# Fitting a nanobody to Transducin-like enhancer protein 1

How does a binder grip a surface that mixes greasy side chains, charged arginines and exposed backbone? This site on Transducin-like enhancer protein 1 poses that problem: nonpolar patches need covering, while any buried polar group needs a partner.

Target sequence: MCQSEWMDFRSQYSSFVSLQTTPLWTGGLDNTVRSWDLREGRQLQQHDFTSQIFSLGYCPTGEWLAVGMESSNVEVLHVNKPDKYQLHLHESCVLSLKFAYCGKWFVSTGKDNLLNAWRTPYGASIFQSKESSSVLSCDISVDDKYIVTGSGDKKATVYEVIY

Starting nanobody: QVQLQESGGGLVQAGGSLRLSCAASGNISIDYLMGWYRQAPGKEREFVAGILDDYTFYADSVKGRFTISRDNAKNTVYLQMNSLKPEDTAVYYCAALDLIRGQTYWGQGTQVTVSS

Backbone model:
């Protein structure tokens, strides 16, 4: 079992919780992803899943949301259209997601010790690395040149993106 | 179900300060986005400020003047309003957005009047 109690708290607060970005997207304990119009204080969309939501990533272009699940699946949703893509390269809970600032690719990390990089939105695999421990977090430099991860053995790993 | 009761409204001169309180009768948790909205006569209700866990949000018109905060032990949300202007005159509503169940709960409102 993934660290569901700890991750439930974190998975409800995507890295894009801001009133300056509309709408707000949240992952729920009831296996849903919801969007909210904070200006009017109401729910806009609801997407139902069969697994708990452990991570969210919002594409800076405003078009795509990546959803990381306890079931090891990643799903990429279009925010305004029915388009969605299911991605199956993880073997355990997907703990973090982050889009590159250009929006053309994103990374996911998991309890399976994997970092995966994917092309937006179809999820063609770009790169995979296996670390020595669960990869709990990730971030991408503002120039999209570096990926940093934090792992369960207290290591930080830096990857250089070569275009 | 959450019931919300605002207090702290009143009449104040421009440049003055008020502190609004929103007491919740149900358990509000970190999964609730707590917010303040306001509605002036003849206008639509507008967002003022919100708090979710450690994140705070403000409308541009109130940034730097208003501060939202929460005391989880008292199950209460506060809005500190400084440097008040006549255009801040409105009925202020507390709201609780249940992000898990998709429900929004509203208080009955408290009047704030800012005289010139």
């Amino acid at each position: 079992m993934c660290q569901s109690e700890w991750m439930d708290f974190r998975s409800q607060y995507s890295s894009f919780v801001s009133l300056q970005t509309t709408p707000l997207w949240t992952g729920g304990l009831d296996n849903t992803v919801r969007s909210w119009d904070l200006r009017e204080g109401r729910q806009l969309q609801q997407h139902d899943f069969t697994s708990q939501i452990f991570s969210l990533g919002y594409c800076p272009t405003g078009e795509w949301l990546a959803v990381g699940m306890e079931s090891s699946n990643v799903e990429v949703l279009h925010v305004n259209k029915p388009d969605k893509y299911q991605l199956h390269l993880h073997e355990s809970c997907v703990l973090s997601l982050k889009f590159a600032y250009c929006g053309k690719w994103f990374v996911s990390t998991g309890k399976d010790n994997l970092l995966n990089a994917w092309r937006t939105p179809y999820g063609a695999s770009i790169f995979q690395s296996k670390e020595s421990s669960s990869v709990l977090s990730c971030d991408i430099s503002v120039d999209d040149k570096y990926i940093v991860t934090g792992s369960g053995d207290k290591k930080a790993t830096v990857y250089e993106v070569i275009y | 179900q959450v019931q919300l009761q605002e207090s702290g409204g009143g009449l104040v001169q421009a440049g003055g300060s008020l502190r609004l309180s929103c007491a919740a009768s149900g358990n509000i948790s970190i999964d609730y986005l707590m917010g303040w909205y306001r509605q002036a006569p003849g206008k639509e209700r507008e967002f003022v400020a919100g708090i979710l866990d450690d994140y705070t949000f403000y409308a541009d018109s109130v940034k730097g003047r208003f501060t939202i905060s929460r005391d989880n032990a008292k199950n209460t949300v506060y809005l500190q309003m400084n440097s008040l202007k006549p255009e801040d005159t409105a009925v202020y509503y507390c709201a609780a957005l249940d992000l898990i169940r998709g429900q929004t709960y509203w208080g009955q409102g408290t009047q704030v009047t800012v005289s010139s």

All structures and binding outcomes here are computed, not measured. Residues are numbered sequentially along each chain, without an antibody scheme. Every edit is to the nanobody, and each variant is compared with the parent sequence, the best design so far.

## 1. F57L

Problem: F57 in CDR2 rests against target V17 and L19. What happens when leucine replaces it?

Solution: Predicted binding is essentially unchanged, and the parent stays. L57 lies against target F16 instead, apparently trading one nonpolar contact for another.

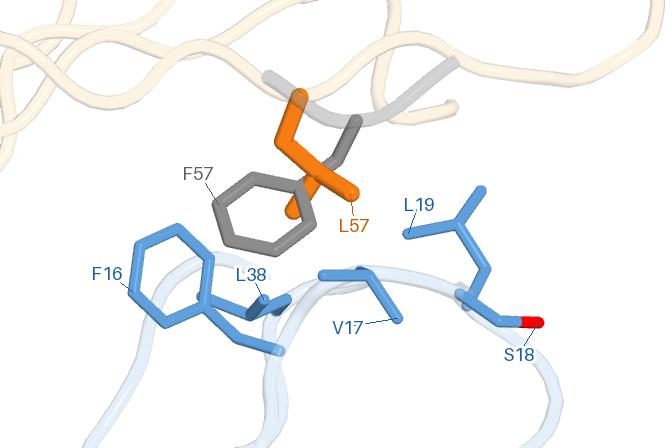
F57L near target F16, V17 and L19, with the old side chain gray, the new one orange and target residues blue. The close-ups each come from a single predicted structure, whose polar contacts are dashed; a bond that most other predictions lack is treated as absent in the text.

## 2. F57Y + L97D + L99I + G102M

Problem: F57 contacts target V17 and L19. In CDR3, L97 covers target W36 and G41, L99 meets W36, and G102 grazes R34, W36 and Q43. How do these four edits fare together?

Solution: The variant is expected to be a much weaker binder and has no reliable pose. Burying aspartate against tryptophan could be costly, but no edit is isolated.

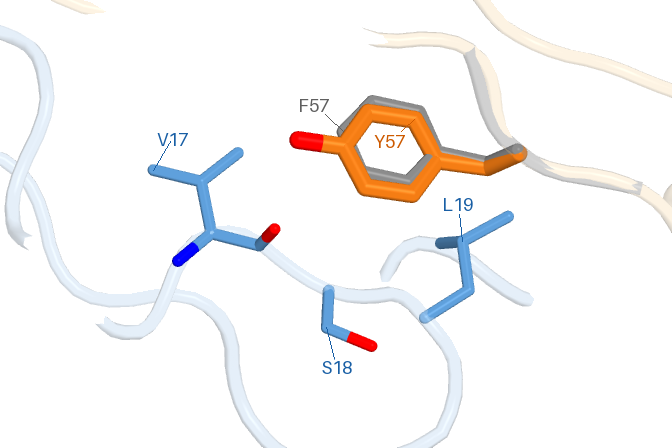
F57Y, laid onto the parent's pose, beside target V17, S18 and L19.

## 3. D31Y

Problem: D31 in CDR1 only brushes target L29. What does an aromatic ring do here?

Solution: The prediction hardly moves, so D31 stays. Y31 merely skims target Q12, Y13 and L29, while nanobody I100 loses its packing on L29.

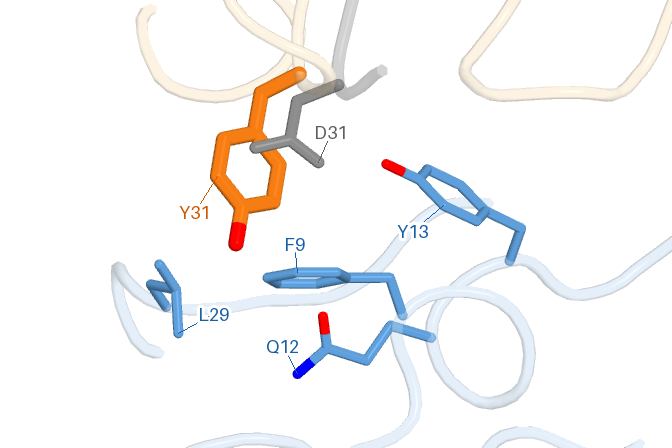
D31Y with target F9, Q12, Y13 and L29.

## 4. L52I + D53E + G102Y + T104S

Problem: In CDR2, L52 leans on target Y13 and D53 has no lasting contact. In CDR3, G102 skims target R34, W36 and Q43, and T104 hydrogen-bonds to the target G41 backbone. What follows from changing all four?

Solution: This variant is predicted to bind far more weakly, with its placement uncertain. Glycine to tyrosine is the most drastic change, though the cause remains unresolved.

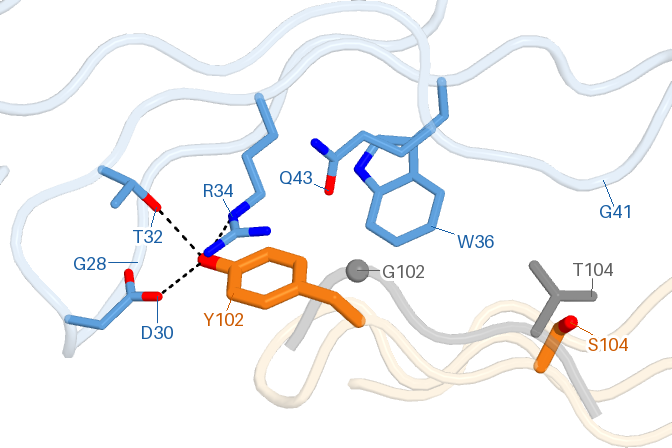
G102Y and T104S near target R34, W36, G41 and Q43.

## 5. L97H

Problem: L97 sits against target W36 and G41. How does histidine compare?

Solution: A weaker binder is expected, and no dependable pose emerges. Histidine's polar ring may be a poor substitute for leucine against the tryptophan.

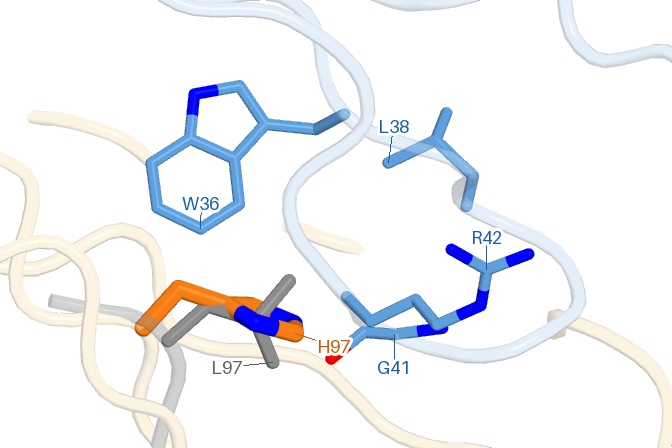
L97H beside target W36, L38 and G41.

## 6. L99W

Problem: L99 also lies on target W36. What if it becomes a tryptophan itself?

Solution: The variant is predicted to bind more weakly. Yet W99 contacts target T26 and W36, and its backbone hydrogen-bonds to R34. These added contacts do not explain the decline.

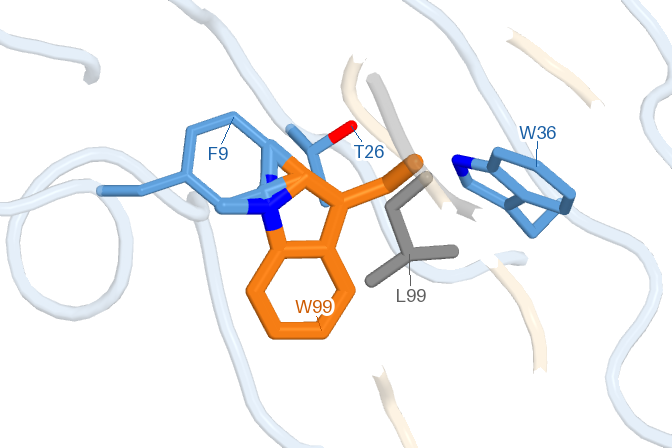
L99W with target F9, T26 and W36.

## 7. G102I

Problem: G102 lies at the fringe of target R34, W36 and Q43. What does isoleucine alone do?

Solution: Expect a much weaker binder, with no trustworthy pose. The loop may need glycine's small size or backbone freedom, which would also fit variants 2 and 4.

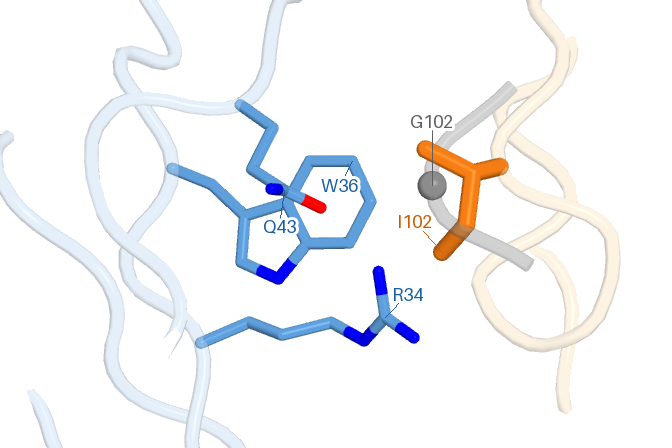
G102I near target R34, W36 and Q43.

## 8. L33F

Problem: L33 in CDR1 presses on target L38. How does phenylalanine fare?

Solution: It is predicted to bind more tightly and becomes the parent sequence. F33 keeps the L38 contact, perhaps filling the space better. Nanobody L99 gains a backbone hydrogen bond to target T26, while T104 loses its bond to target G41.

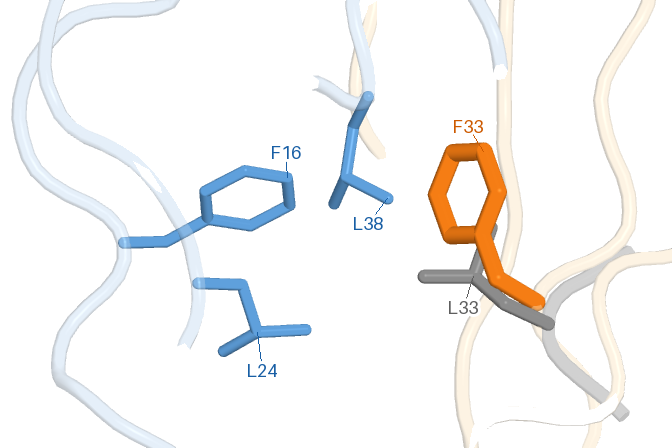
L33F among target F16, L24 and L38.

## 9. I100Y

Problem: In this parent, CDR3's I100 lies against target G28, and its backbone hydrogen-bonds to target R34. What does tyrosine change?

Solution: Predicted binding stays level, and the edit is not kept. Y100 preserves both contacts and adds target F9 and G27, so extra coverage alone seems insufficient.

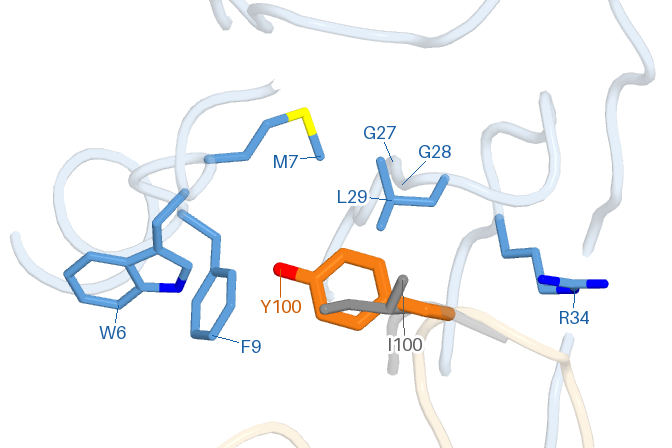
Y100 replacing I100 near target F9, G27, G28 and R34.

## 10. F33G

Problem: F33 covers target L38. What happens without a side chain?

Solution: The variant is expected to be a far weaker binder. G33 makes no persistent contact and the nanobody shifts. L52 reaches target L24 and T104 regains its bond to target G41, but neither appears to compensate.

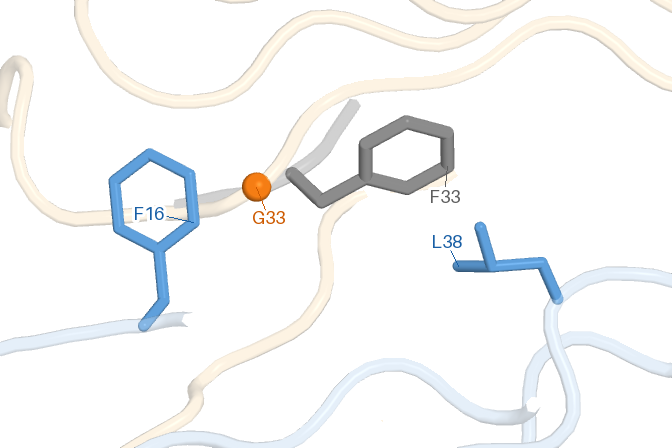
F33G with target F16 and L38.

## 11. F33A

Problem: What if alanine takes over F33's place against target L38?

Solution: Again, binding is predicted to be much weaker. A33 has no stable contact, and the backbone bonds from L99 to target T26 and R101 to target R34 vanish, although Y55 meets target F16 and T104 bonds to target G41. Since alanine is less flexible than glycine, missing bulk is the likelier shared cause.

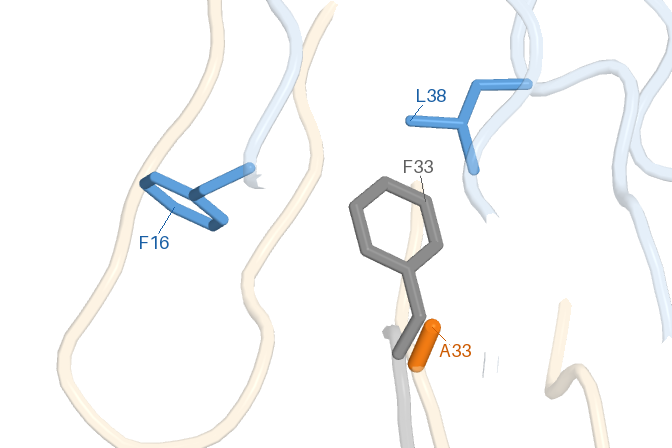
F33A with target F16 and L38.

## 12. I100L + R101H + G102D + T104N

Problem: I100 contacts target G28, and the I100 and R101 backbones bond to target R34. G102 grazes target R34, W36 and Q43; T104 grazes W36 and G41. How does this rewritten CDR3 behave?

Solution: A far weaker binder is expected, and its pose is unresolved. Losing G102 is a plausible cause, but three other edits accompany it.

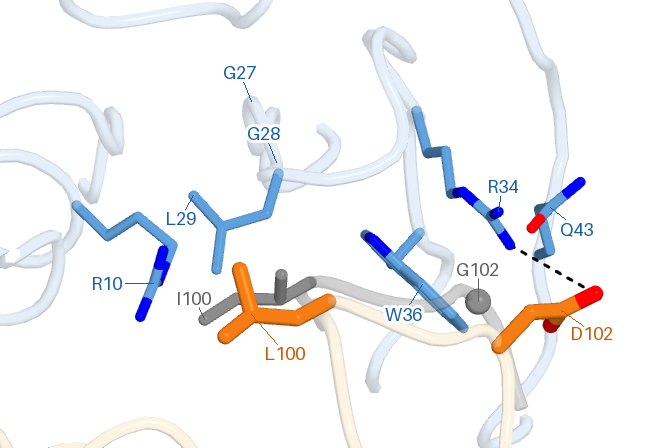
I100L and G102D near target G28, L29, R34 and W36.

## 13. F33L + F57R + Y58E + L97V

Problem: F33 meets target L38, F57 now rests on target F16, and L97 covers target W36 and G41. Y58 in CDR2 has no regular partner. What is the combined effect?

Solution: The variant is predicted to bind much more weakly, in a shifted pose. L33 still meets L38, R57 contacts target L19 and bonds to its backbone, E58 remains unengaged, and V97 keeps only W36. CDR3's backbone bonds from L99 and R101 disappear. Shrinking two nonpolar side chains may contribute, though neither is isolated here.

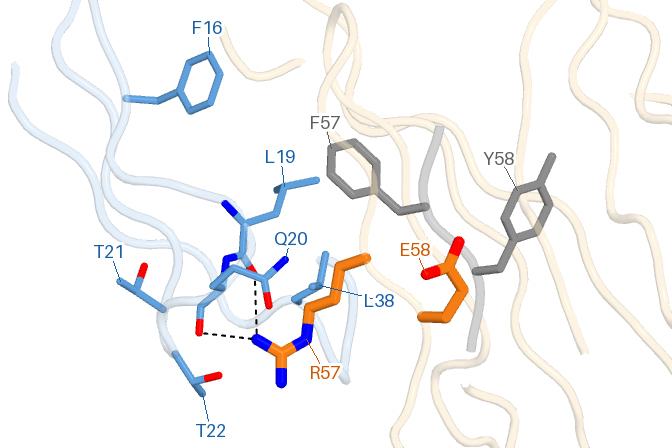
F57R and Y58E near target F16, L19 and Q20.

## 14. I100R

Problem: I100 touches target G28 and bonds through its backbone to target R34. What does a long, charged side chain do?

Solution: This variant is expected to be a stronger binder and becomes the parent. R100 hydrogen-bonds to target Q12 and the G27 backbone, lies along L29, and forms a backbone-to-backbone bond with it. Arginine probably satisfies polar groups that isoleucine and tyrosine leave unused.

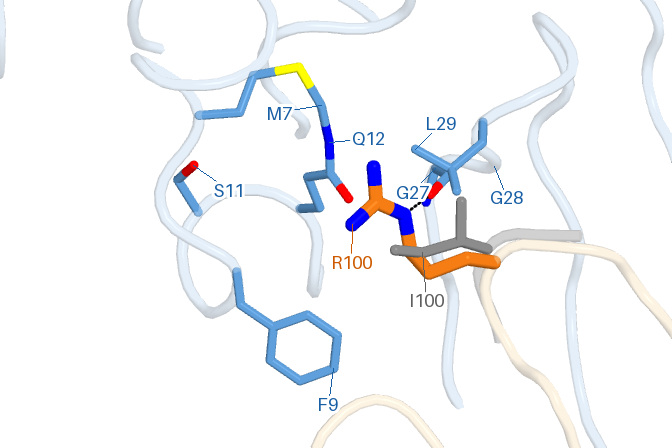
I100R with target Q12, G27, G28 and L29.

## 15. T104W

Problem: T104 now barely reaches target W36 and G41. How does tryptophan fare there?

Solution: Much weaker binding is predicted. W104 contacts target W36, L38 and G41, and G102 gains a backbone bond to target R34. However, L97 loses G41, and L99 loses W36 and its bond to T26. The ring seems to displace its neighbours.

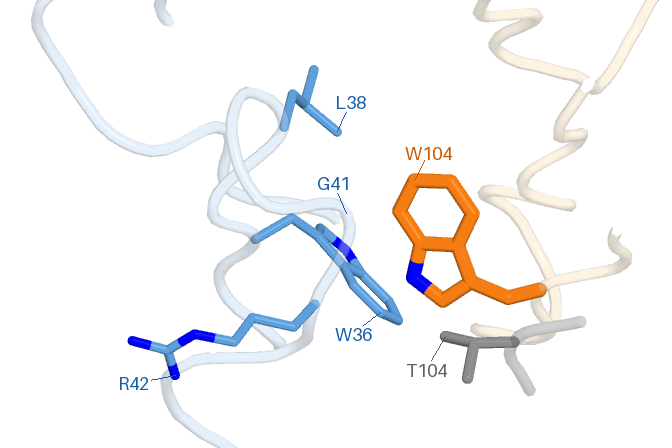
T104W beside target W36, L38 and G41.

## 16. Y32F + D53R + F57L + Q103G

Problem: Y32 in CDR1 makes no sustained contact, D53 now forms a salt bridge with target R10, F57 rests on target F16 and L19, and Q103 in CDR3 brushes target W36. What do these edits do together?

Solution: The variant is predicted to bind more tightly, and all four are kept. R53 gives up the salt bridge and lies against target F9, possibly a cation–aromatic pairing. F32 remains unengaged, L57 grazes target L38, and G103 still brushes W36. No single edit can claim the gain.

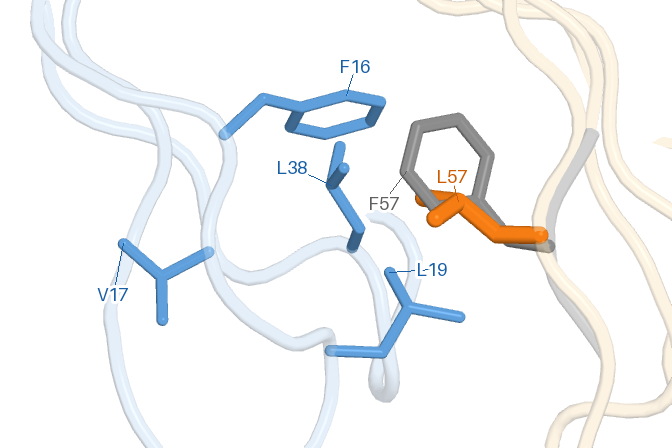
F57L near target F16, V17, L19 and L38.

## What this target wants

The best design is variant 16, carrying Y32F + L33F + D53R + F57L + I100R + Q103G. Its modelled interface is confident, and it is expected to be a much stronger binder than the start.

Final sequence: QVQLQESGGGLVQAGGSLRLSCAASGNISIDFFMGWYRQAPGKEREFVAGILRDYTLYADSVKGRFTISRDNAKNTVYLQMNSLKPEDTAVYYCAALDLRRGGTYWGQGTQVTVSS

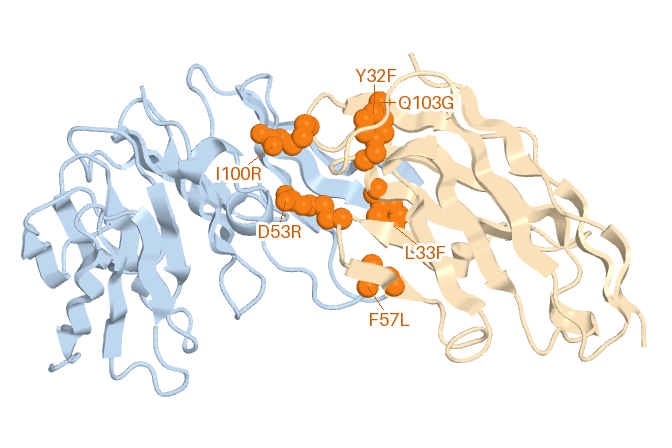
The final complex, with the target pale blue, the nanobody pale orange and side chains that differ from the start as orange spheres.

The predictions favor a large nonpolar side chain at nanobody position 33 against target L38, with phenylalanine the best tried. They favor leucines at 97 and 99 over target W36, and arginine at 100 to pair with target Q12 and the G27 backbone. CDR3's own backbone bonds to target T26, L29 and R34.

Around this core, framework Y37 bonds to the target L38 backbone and F47 covers target L19 and R39, though neither is varied. In CDR2, L52, R53 and Y55 meet target Y13, F9 and F16 respectively, and position 57 tolerates leucine or phenylalanine.

The predictions disfavor a small residue at 33, histidine at 97, tryptophan at 99 or 104, and replacing G102. Added contacts seem useful only when they leave the surrounding fit intact.